Reading a minibinder interface on RNA 2',3'-cyclic phosphodiesterase

The binder covers a surface of strands and loops on RNA 2',3'-cyclic phosphodiesterase from Bacillaceae, where charged, polar and aromatic side chains lie together. All structures and outcomes here come from computation, not from an assay.

Target sequence: MIKTHYFIAVTLEEKIKEQLAKWSESVKSHFPFRTWVHQQDYHITLAFLGETPTEKGEAVCEKLHEIGQQHERFSLTLAEIGIFGQPRAPRILWQTVEQEQALIALRNDVYGACEHIGFTLDARPFAPHITIARKWQGEEEFSLEKLKSFERVQGCFTVKEVILYRTHLDRVPKYEAIALFPLSH

Starting minibinder, 69 residues: QSPLEKGKKILEDYTNYPYIPPGPEIPPATIEEAEKDPKLMYRLLKALRKFFPDDEDLNEVIKEVKKLQ

The two are predicted to dock like this:
């Protein structure tokens, strides 16, 4: 049995979540992925914490409060759709955002604080993305070109807080916002 | 499809076809060994889960492989 996981993320504004969910519904019958992410679960992960003892969780909350006061709100703009895994049978379908230095700076502070607290984090380069769907199940090969022929969601949104999430793998939506840490301004 | 065959496919998807971000590096020979060794497969899949904890397919295969031990 998988134990409860925690992660730190930013979320999208509800209007963008609704647009992504509507887009997902419009393409779902043509692109059979096993799992499509619930509208309320869209996010951009800054750090995966995994199992989090109470003392470390409290330390994270203190640092995230401080970090929120040191970072201004900023906008993100939706960019490309991509995949991870085999091109003909992807493991993950994701939406990216245009490069934004404010997001990179925020993530670097969150990541550094969590390492200082003692978490072992993913050492791979930060690649901000919004997971949309998982595990291609179509009998025909996946075609990114075909998917991109569908009109995509365009828009921007303001990041206003950092969120500590708890994962509930036995339900949908899966993520519970344990605490919110507003950014300044 | 056996749990070990499912596990091998998952490891290959995340290691042999990396995009952004890159997947973990697991040598192909190690993946071939894991197909024959439930304990090794279990360890590799659990290590992969640290990066993809919300992959339902991965989580189900981990449970199936655990039962082979």
């Amino acid at each position: 049995m998988i134990k409860t996981h925690y992660f730190i993320a930013v979320t999208l504004e509800e209007k963008i979540k609704e647009q992504l969910a509507k887009w997902s519904e419009s393409v779902k019958s043509h692109f059979p992925f096993r799992t499509w992410v619930h509208q309320q679960d869209y996010h951009i992960t800054l750090a995966f914490l995994g199992e989090t003892p109470t003392e470390k969780g409290e330390a994270v909350c203190e640092k995230l409060h401080e970090i929120g006061q040191q970072h201004e709100r900023f906008s993100l703009t939706l960019a490309e759709i991509g995949i991870f895994g085999q091109p003909r049978a992807p493991r993950i379908l994701w939406q990216t955002v245009e490069q934004e230095q404010a997001l990179i700076a925020l993530r670097n502070d969150v990541y550094g604080a969590c390492e200082h607290i003692g978490f072992t984090l993913d050492a791979r380069p930060f690649a901000p993305h919004i997971t949309i769907a998982r595990k291609w199940q179509g009998e025909e090969e996946f075609s990114l070109e075909k998917l991109k022929s569908f009109e995509r969601v365009q828009g921007c949104f303001t990041v206003k807080e950092v969120i500590l999430y708890r994962t509930h793998l036995d339900r949908v939506p899966k993520y519970e916002a344990i605490a919110l840490f507003p950014l300044s301004h | 499809q056996s749990p070990l065959e499912k596990g091998k496919k998952i490891l290959e998807d995340y290691t042999n076809y990396p995009y952004i971000p890159p997947g973990p590096e697991i040598p192909p020979a190690t993946i071939e060994e894991a197909e024959k060794d439930p304990k090794l497969m279990y360890r590799l899949l659990k290590a992969l889960r640290k990066f993809f904890p919300d992959d339902e397919d991965l989580n189900e295969v981990i449970k199936e492989v655990k039962k082979l031990q």

Each candidate mutates the binder and is compared with the baseline, the best design so far. Mutations carry forward only when a candidate becomes the baseline.

What follows from alanine in place of Lys9 and serine in place of Ile10 (helix 1), alanine in place of Arg49 (helix 3) and leucine in place of Asp57 (helix 4)?

Result: The calculation disfavors this candidate and cannot place it reliably. Leucine cannot form Asp57's salt bridges to target Arg34 and Arg91, a plausible cost, though any of the mutations could contribute.

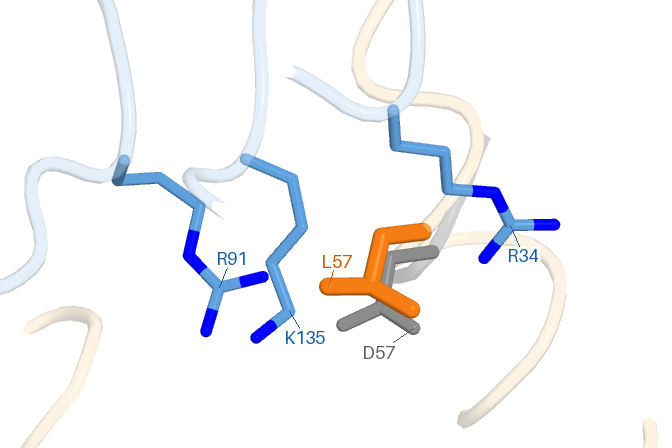
Leucine in place of Asp57, overlaid on the baseline pose, with the old side chain gray, the new orange, and target Arg34, Arg91 and Lys135 blue. Only one of the repeated predictions is pictured each time, with dashes for its possible hydrogen bonds; the discussion ignores those that don't recur across predictions.

How about histidine in place of Tyr17, phenylalanine in place of Pro22 and glutamine in place of Asp54 (loops), with threonine in place of Glu56 (helix 4)?

Result: The set is disfavored, its pose uncertain. Asp54 hydrogen-bonds to target Tyr175 and Glu56 pairs with target Lys174, so removing these acids may matter.

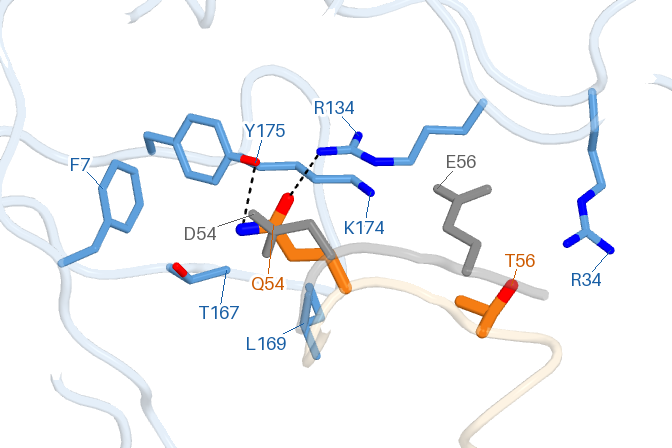
Glutamine in place of Asp54 and threonine in place of Glu56, near target Lys174 and Tyr175.

What does aspartate in place of Tyr14 do in helix 1?

Result: It is disfavored, and no dependable pose emerges. The tyrosine rests against target Phe84 and Arg91, packing that a short acid probably cannot supply.

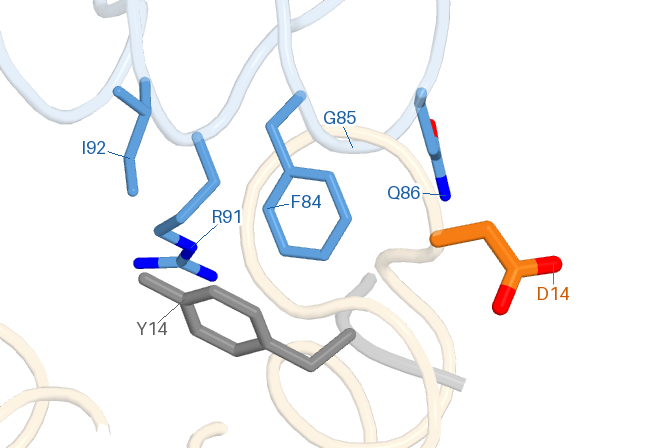
Aspartate in place of Tyr14, overlaid on the baseline pose near target Phe84 and Arg91.

What about tyrosine in place of Gly23 and serine in place of Asp55, both in loops?

Result: The calculation disfavors the pair and leaves its placement unclear. Both original residues only graze the target, so contacts do not explain this.

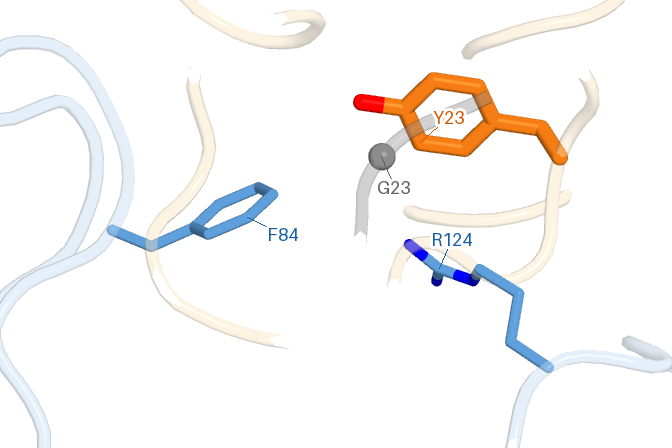
Tyrosine in place of Gly23, overlaid on the baseline pose near target Phe84 and Arg124.

How does glutamine in place of Phe52 fare, in the loop after helix 3?

Result: It is strongly favored and becomes the baseline. Packing against target Ile92 gives way to a hydrogen bond with target Arg134, suggesting that an amide suits this spot. Elsewhere, binder Tyr14 gains a backbone hydrogen bond to target Arg124, while binder Pro22 loses one.

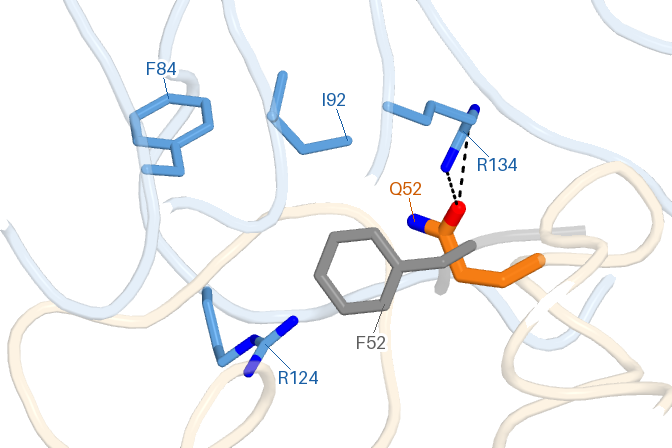
Glutamine in place of Phe52, near target Ile92 and Arg134.

What comes of phenylalanine in place of Asn16 (loop) and histidine in place of Phe51 (helix 3)?

Result: The calculation favors the pair, and both carry forward. Position 16, previously without a steady partner, lies against target Gly85, Gln86 and Pro87, while position 51 moves from target Asp122 to Phe48. Binder Tyr19 adds a backbone hydrogen bond to target Gly85. Neither mutation can take sole credit.

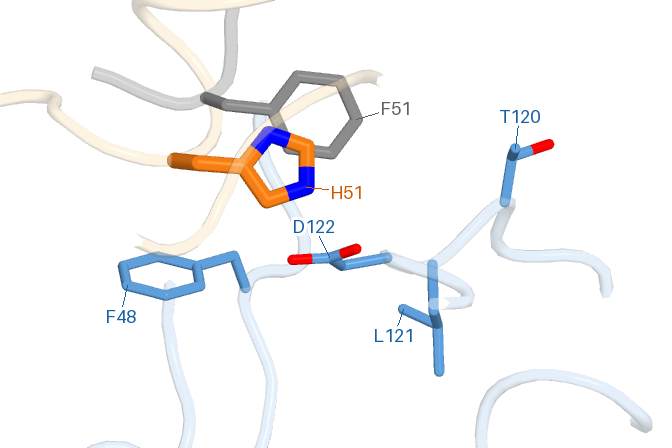
Histidine in place of Phe51, near target Phe48 and Asp122.

And isoleucine in place of Phe16 with alanine in place of Pro53, both in loops?

Result: This candidate is strongly disfavored. Of the ring's target partners, isoleucine keeps only Gln86, and alanine gives up proline's packing on target His5 and Phe48. Thinner packing is a likely cause.

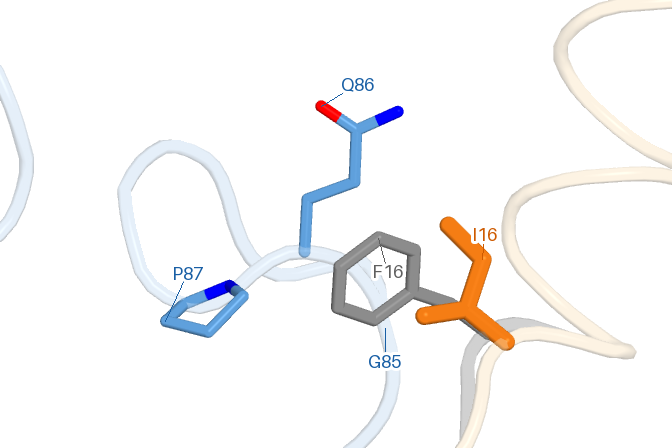
Isoleucine in place of Phe16, near target Gly85, Gln86 and Pro87.

What happens with glutamine in place of Ile20, leucine in place of Pro22 and threonine in place of Gln52 (loops), plus histidine in place of Arg49 (helix 3)?

Result: Strongly disfavored, the candidate has no trustworthy pose. It removes the proline lying on target Phe48 and His129 and the glutamine bonded to target Arg134; either loss could matter.

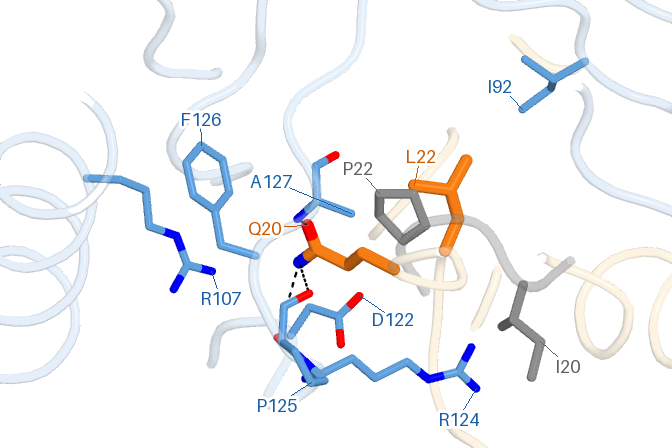
Leucine in place of Pro22 and glutamine in place of Ile20, near target Arg124 and Pro125.

How about phenylalanine in place of Lys9 and tyrosine in place of Asp13 (helix 1), valine in place of Pro21 (loop) and threonine in place of Lys50 (helix 3)?

Result: The calculation strongly disfavors them, and the pose is unresolved. In the baseline, Asp13 pairs with target Arg91, Pro21 meets target Phe84 and Ile92, and Lys50 bonds to the backbone of target Thr120. Several anchors may fail together.

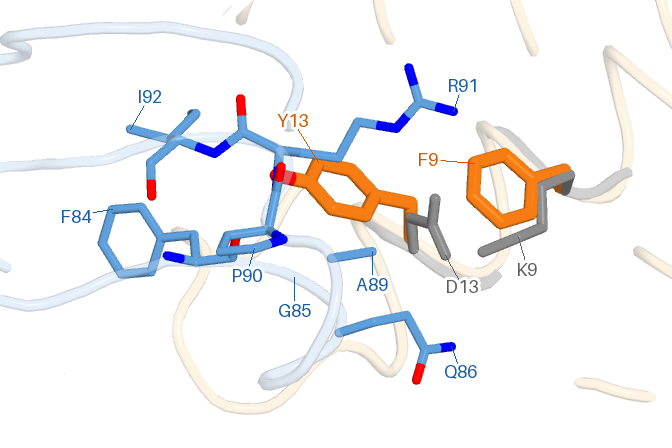
Tyrosine in place of Asp13 and phenylalanine in place of Lys9, overlaid on the baseline pose near target Gln86 and Arg91.

What do threonine in place of Tyr19 (loop) and serine in place of Lys50 (helix 3) do?

Result: They are strongly disfavored, and the binder shifts. Tyrosine spreads over target Ile83, Phe84, Gly85 and Pro87, whereas threonine keeps only Phe84. Serine loses lysine's contacts with target Leu49, Gly50 and Thr120. Both replacements may be too short.

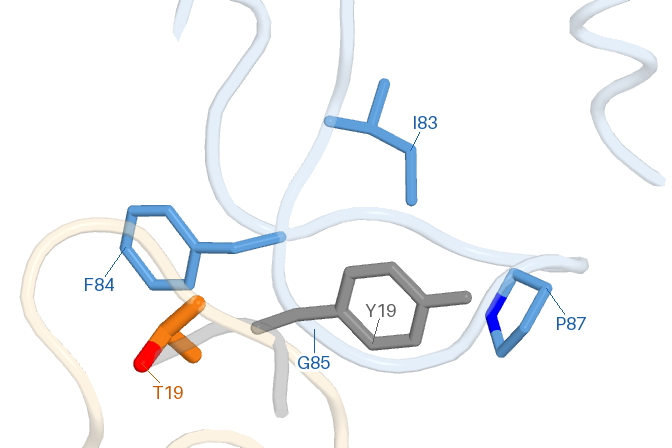
Threonine in place of Tyr19, near target Ile83, Phe84 and Gly85.

What follows from glutamine in place of Lys9 (helix 1), tyrosine in place of His51 (helix 3), and proline in place of Ile20 and alanine in place of Pro53 (loops)?

Result: Favored by the calculation, this becomes the baseline. Pro20 settles against target Arg124, perhaps stiffening its own loop, and Tyr51 reaches target Asp122 as well as Phe48. Gln9 and Ala53 make only glancing contact, and binder Tyr17 takes over from Phe16 at target Gly85 and Gln86. Ala53 also appears in an earlier disfavored candidate, so its own effect is unclear.

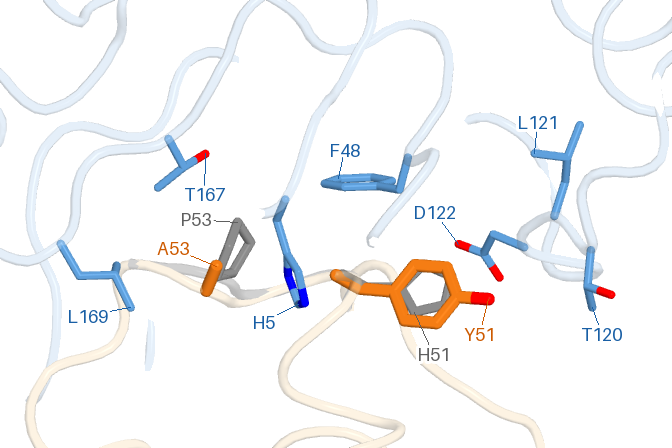
Alanine in place of Pro53 and tyrosine in place of His51, near target His5, Phe48 and Asp122.

How does proline in place of Asp57 fare in helix 4?

Result: It is disfavored. Proline touches target Arg34 and Lys135 but loses the salt bridges to target Arg34 and Arg91. Binder Asp55 switches from target Arg134 to Arg91. The missing charge probably matters, although proline may also disturb the helix.

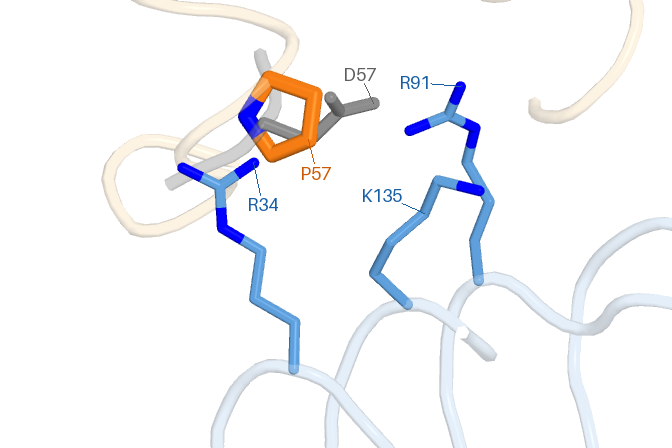
Proline in place of Asp57, near target Arg34, Arg91 and Lys135.

What about threonine in place of Glu25 (loop) with methionine in place of Lys50 (helix 3)?

Result: The calculation disfavors the pair. Threonine drops the salt bridge to target Arg124, and methionine still meets target Gly50 but cannot donate a hydrogen bond to target Thr120. Either polar loss could be responsible.

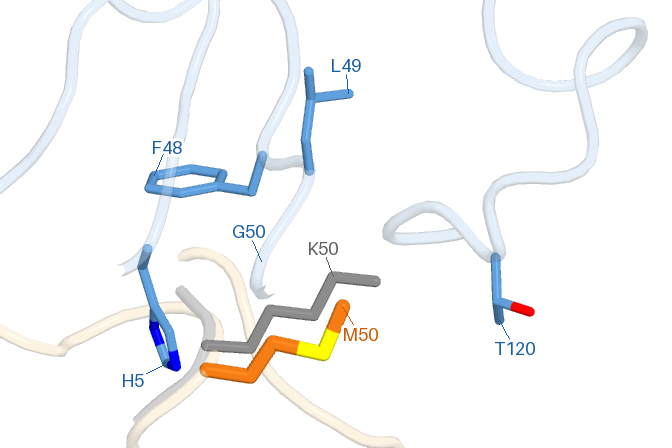
Methionine in place of Lys50, near target Gly50 and Thr120.

And aspartate in place of Glu25, in the loop?

Result: The calculation is about neutral, and the baseline keeps glutamate. The shorter acid still pairs with target Arg124, suggesting that either length serves.

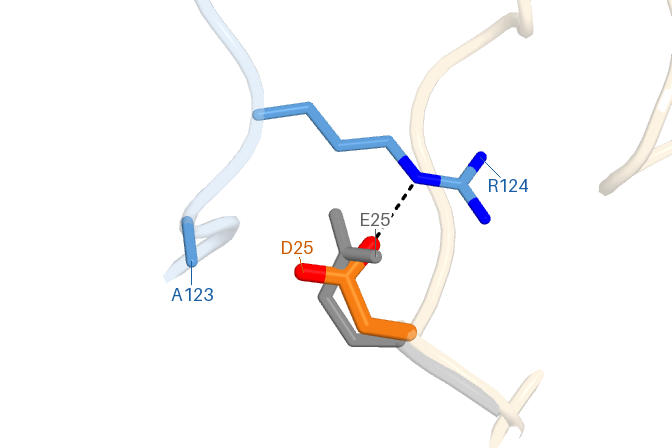
Aspartate in place of Glu25, near target Ala123 and Arg124.

What comes of glutamate in place of Thr15 (helix 1), with leucine in place of Pro20, valine in place of Glu25 and tryptophan in place of Asp54 (loops)?

Result: The combination is strongly disfavored. Target Arg124 gains a salt bridge from Glu15, loses one from position 25 and still touches position 20. Tryptophan lies against target Arg91, Ile92 and Arg134 but forfeits aspartate's salt bridge to Arg134 and hydrogen bond to target Tyr175. The new packing apparently does not compensate.

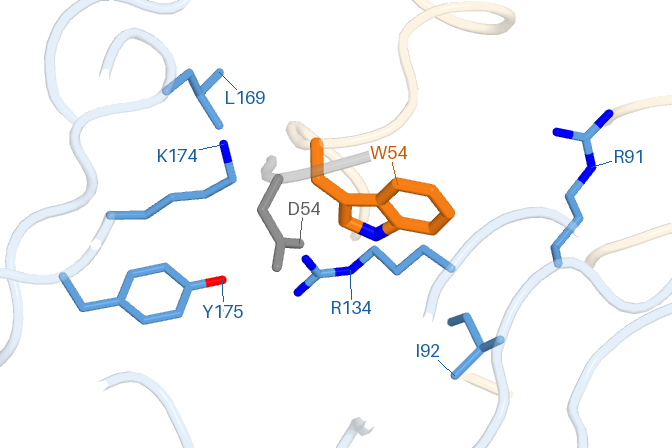
Tryptophan in place of Asp54, near target Arg91, Arg134 and Tyr175.

What happens with methionine in place of Glu25 and lysine in place of Ala53 (loops), asparagine in place of Tyr51 (helix 3) and alanine in place of Glu60 (helix 4)?

Result: The calculation strongly disfavors this candidate and finds no reliable placement. The acids paired with target Arg124 and Arg34 disappear, as does the ring on target Phe48. Added positive charge may also suit this basic surface poorly.

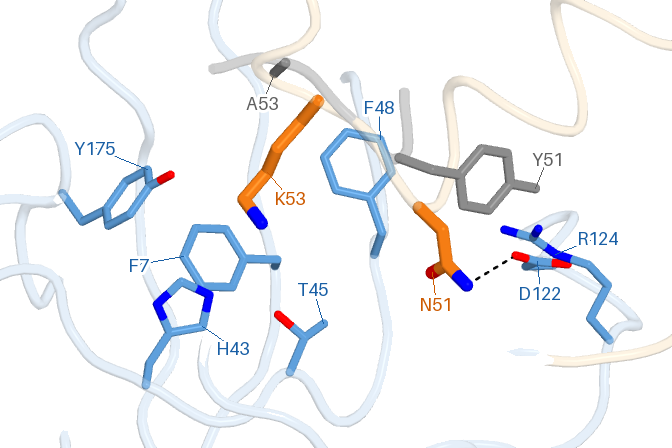
Lysine in place of Ala53 and asparagine in place of Tyr51, near target Phe48 and Asp122.

What does arginine in place of Lys50 do in helix 3?

Result: It is disfavored. Arginine keeps the contacts with target Gly50 and Thr120 and trades packing on target Leu49 for a hydrogen bond to its backbone. These contacts offer no clear explanation.

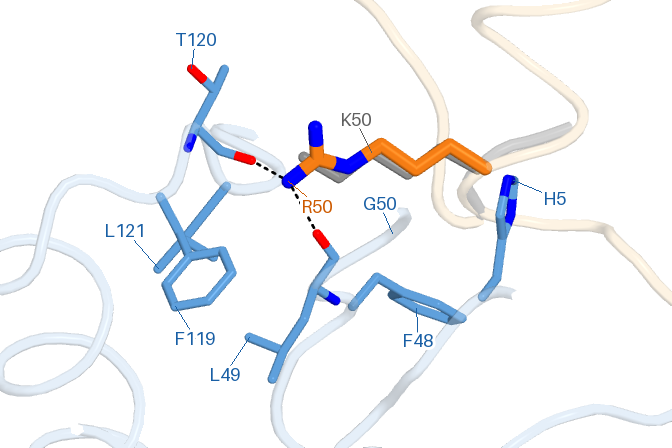
Arginine in place of Lys50, near target Leu49, Gly50 and Thr120.

How about histidine in place of Gln9 (helix 1), tyrosine in place of Arg49 (helix 3), and isoleucine in place of Asn59 and tyrosine in place of Glu60 (helix 4)?

Result: The calculation disfavors the set. Tyr49 gains packing on target Ile2 and His5, and Ile59 on target Leu169. However, Glu60's salt bridge to target Arg34 and binder Asp13's hydrogen bond to target Gln86 vanish, possibly outweighing those gains.

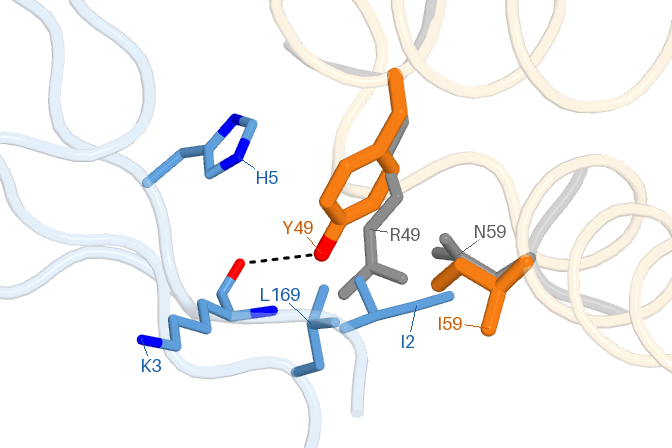
Tyrosine in place of Arg49 and isoleucine in place of Asn59, near target Ile2, His5 and Leu169.

The best design overall carries Gln9, Phe16, Pro20, Tyr51, Gln52 and Ala53. It is strongly favored over the start, and its interface is predicted with confidence.

Final sequence: QSPLEKGKQILEDYTFYPYPPPGPEIPPATIEEAEKDPKLMYRLLKALRKYQADDEDLNEVIKEVKKLQ

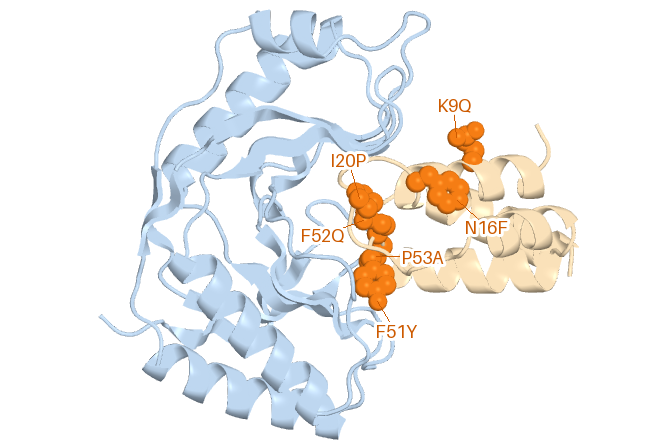
The whole final complex, target pale blue and binder pale orange, with side chains that differ from the start as orange spheres.

The predictions favor a binder that meets this target's arginines with acids: Asp13 at target Arg91, Glu25 or Asp25 at target Arg124, Asp54 and Asp55 at target Arg134, and Glu56, Asp57 and Glu60 at target Arg34. The clearest single gain is glutamine at binder position 52, hydrogen-bonded to target Arg134.

They also favor aromatic rings at binder positions 14 and 51, and in the stretch from 16 to 19 that covers target Phe84 to Pro87. The binder's proline-rich loop from 20 to 24 supplies packing and backbone hydrogen bonds to target Arg124, and lysine at 50 reaches the backbone of target Thr120. The calculation argues against aspartate at 14, arginine at 50 and proline at 57, each tested alone. Less directly, it argues against shrinking the loop aromatics or trading interface acids for hydrophobic bulk.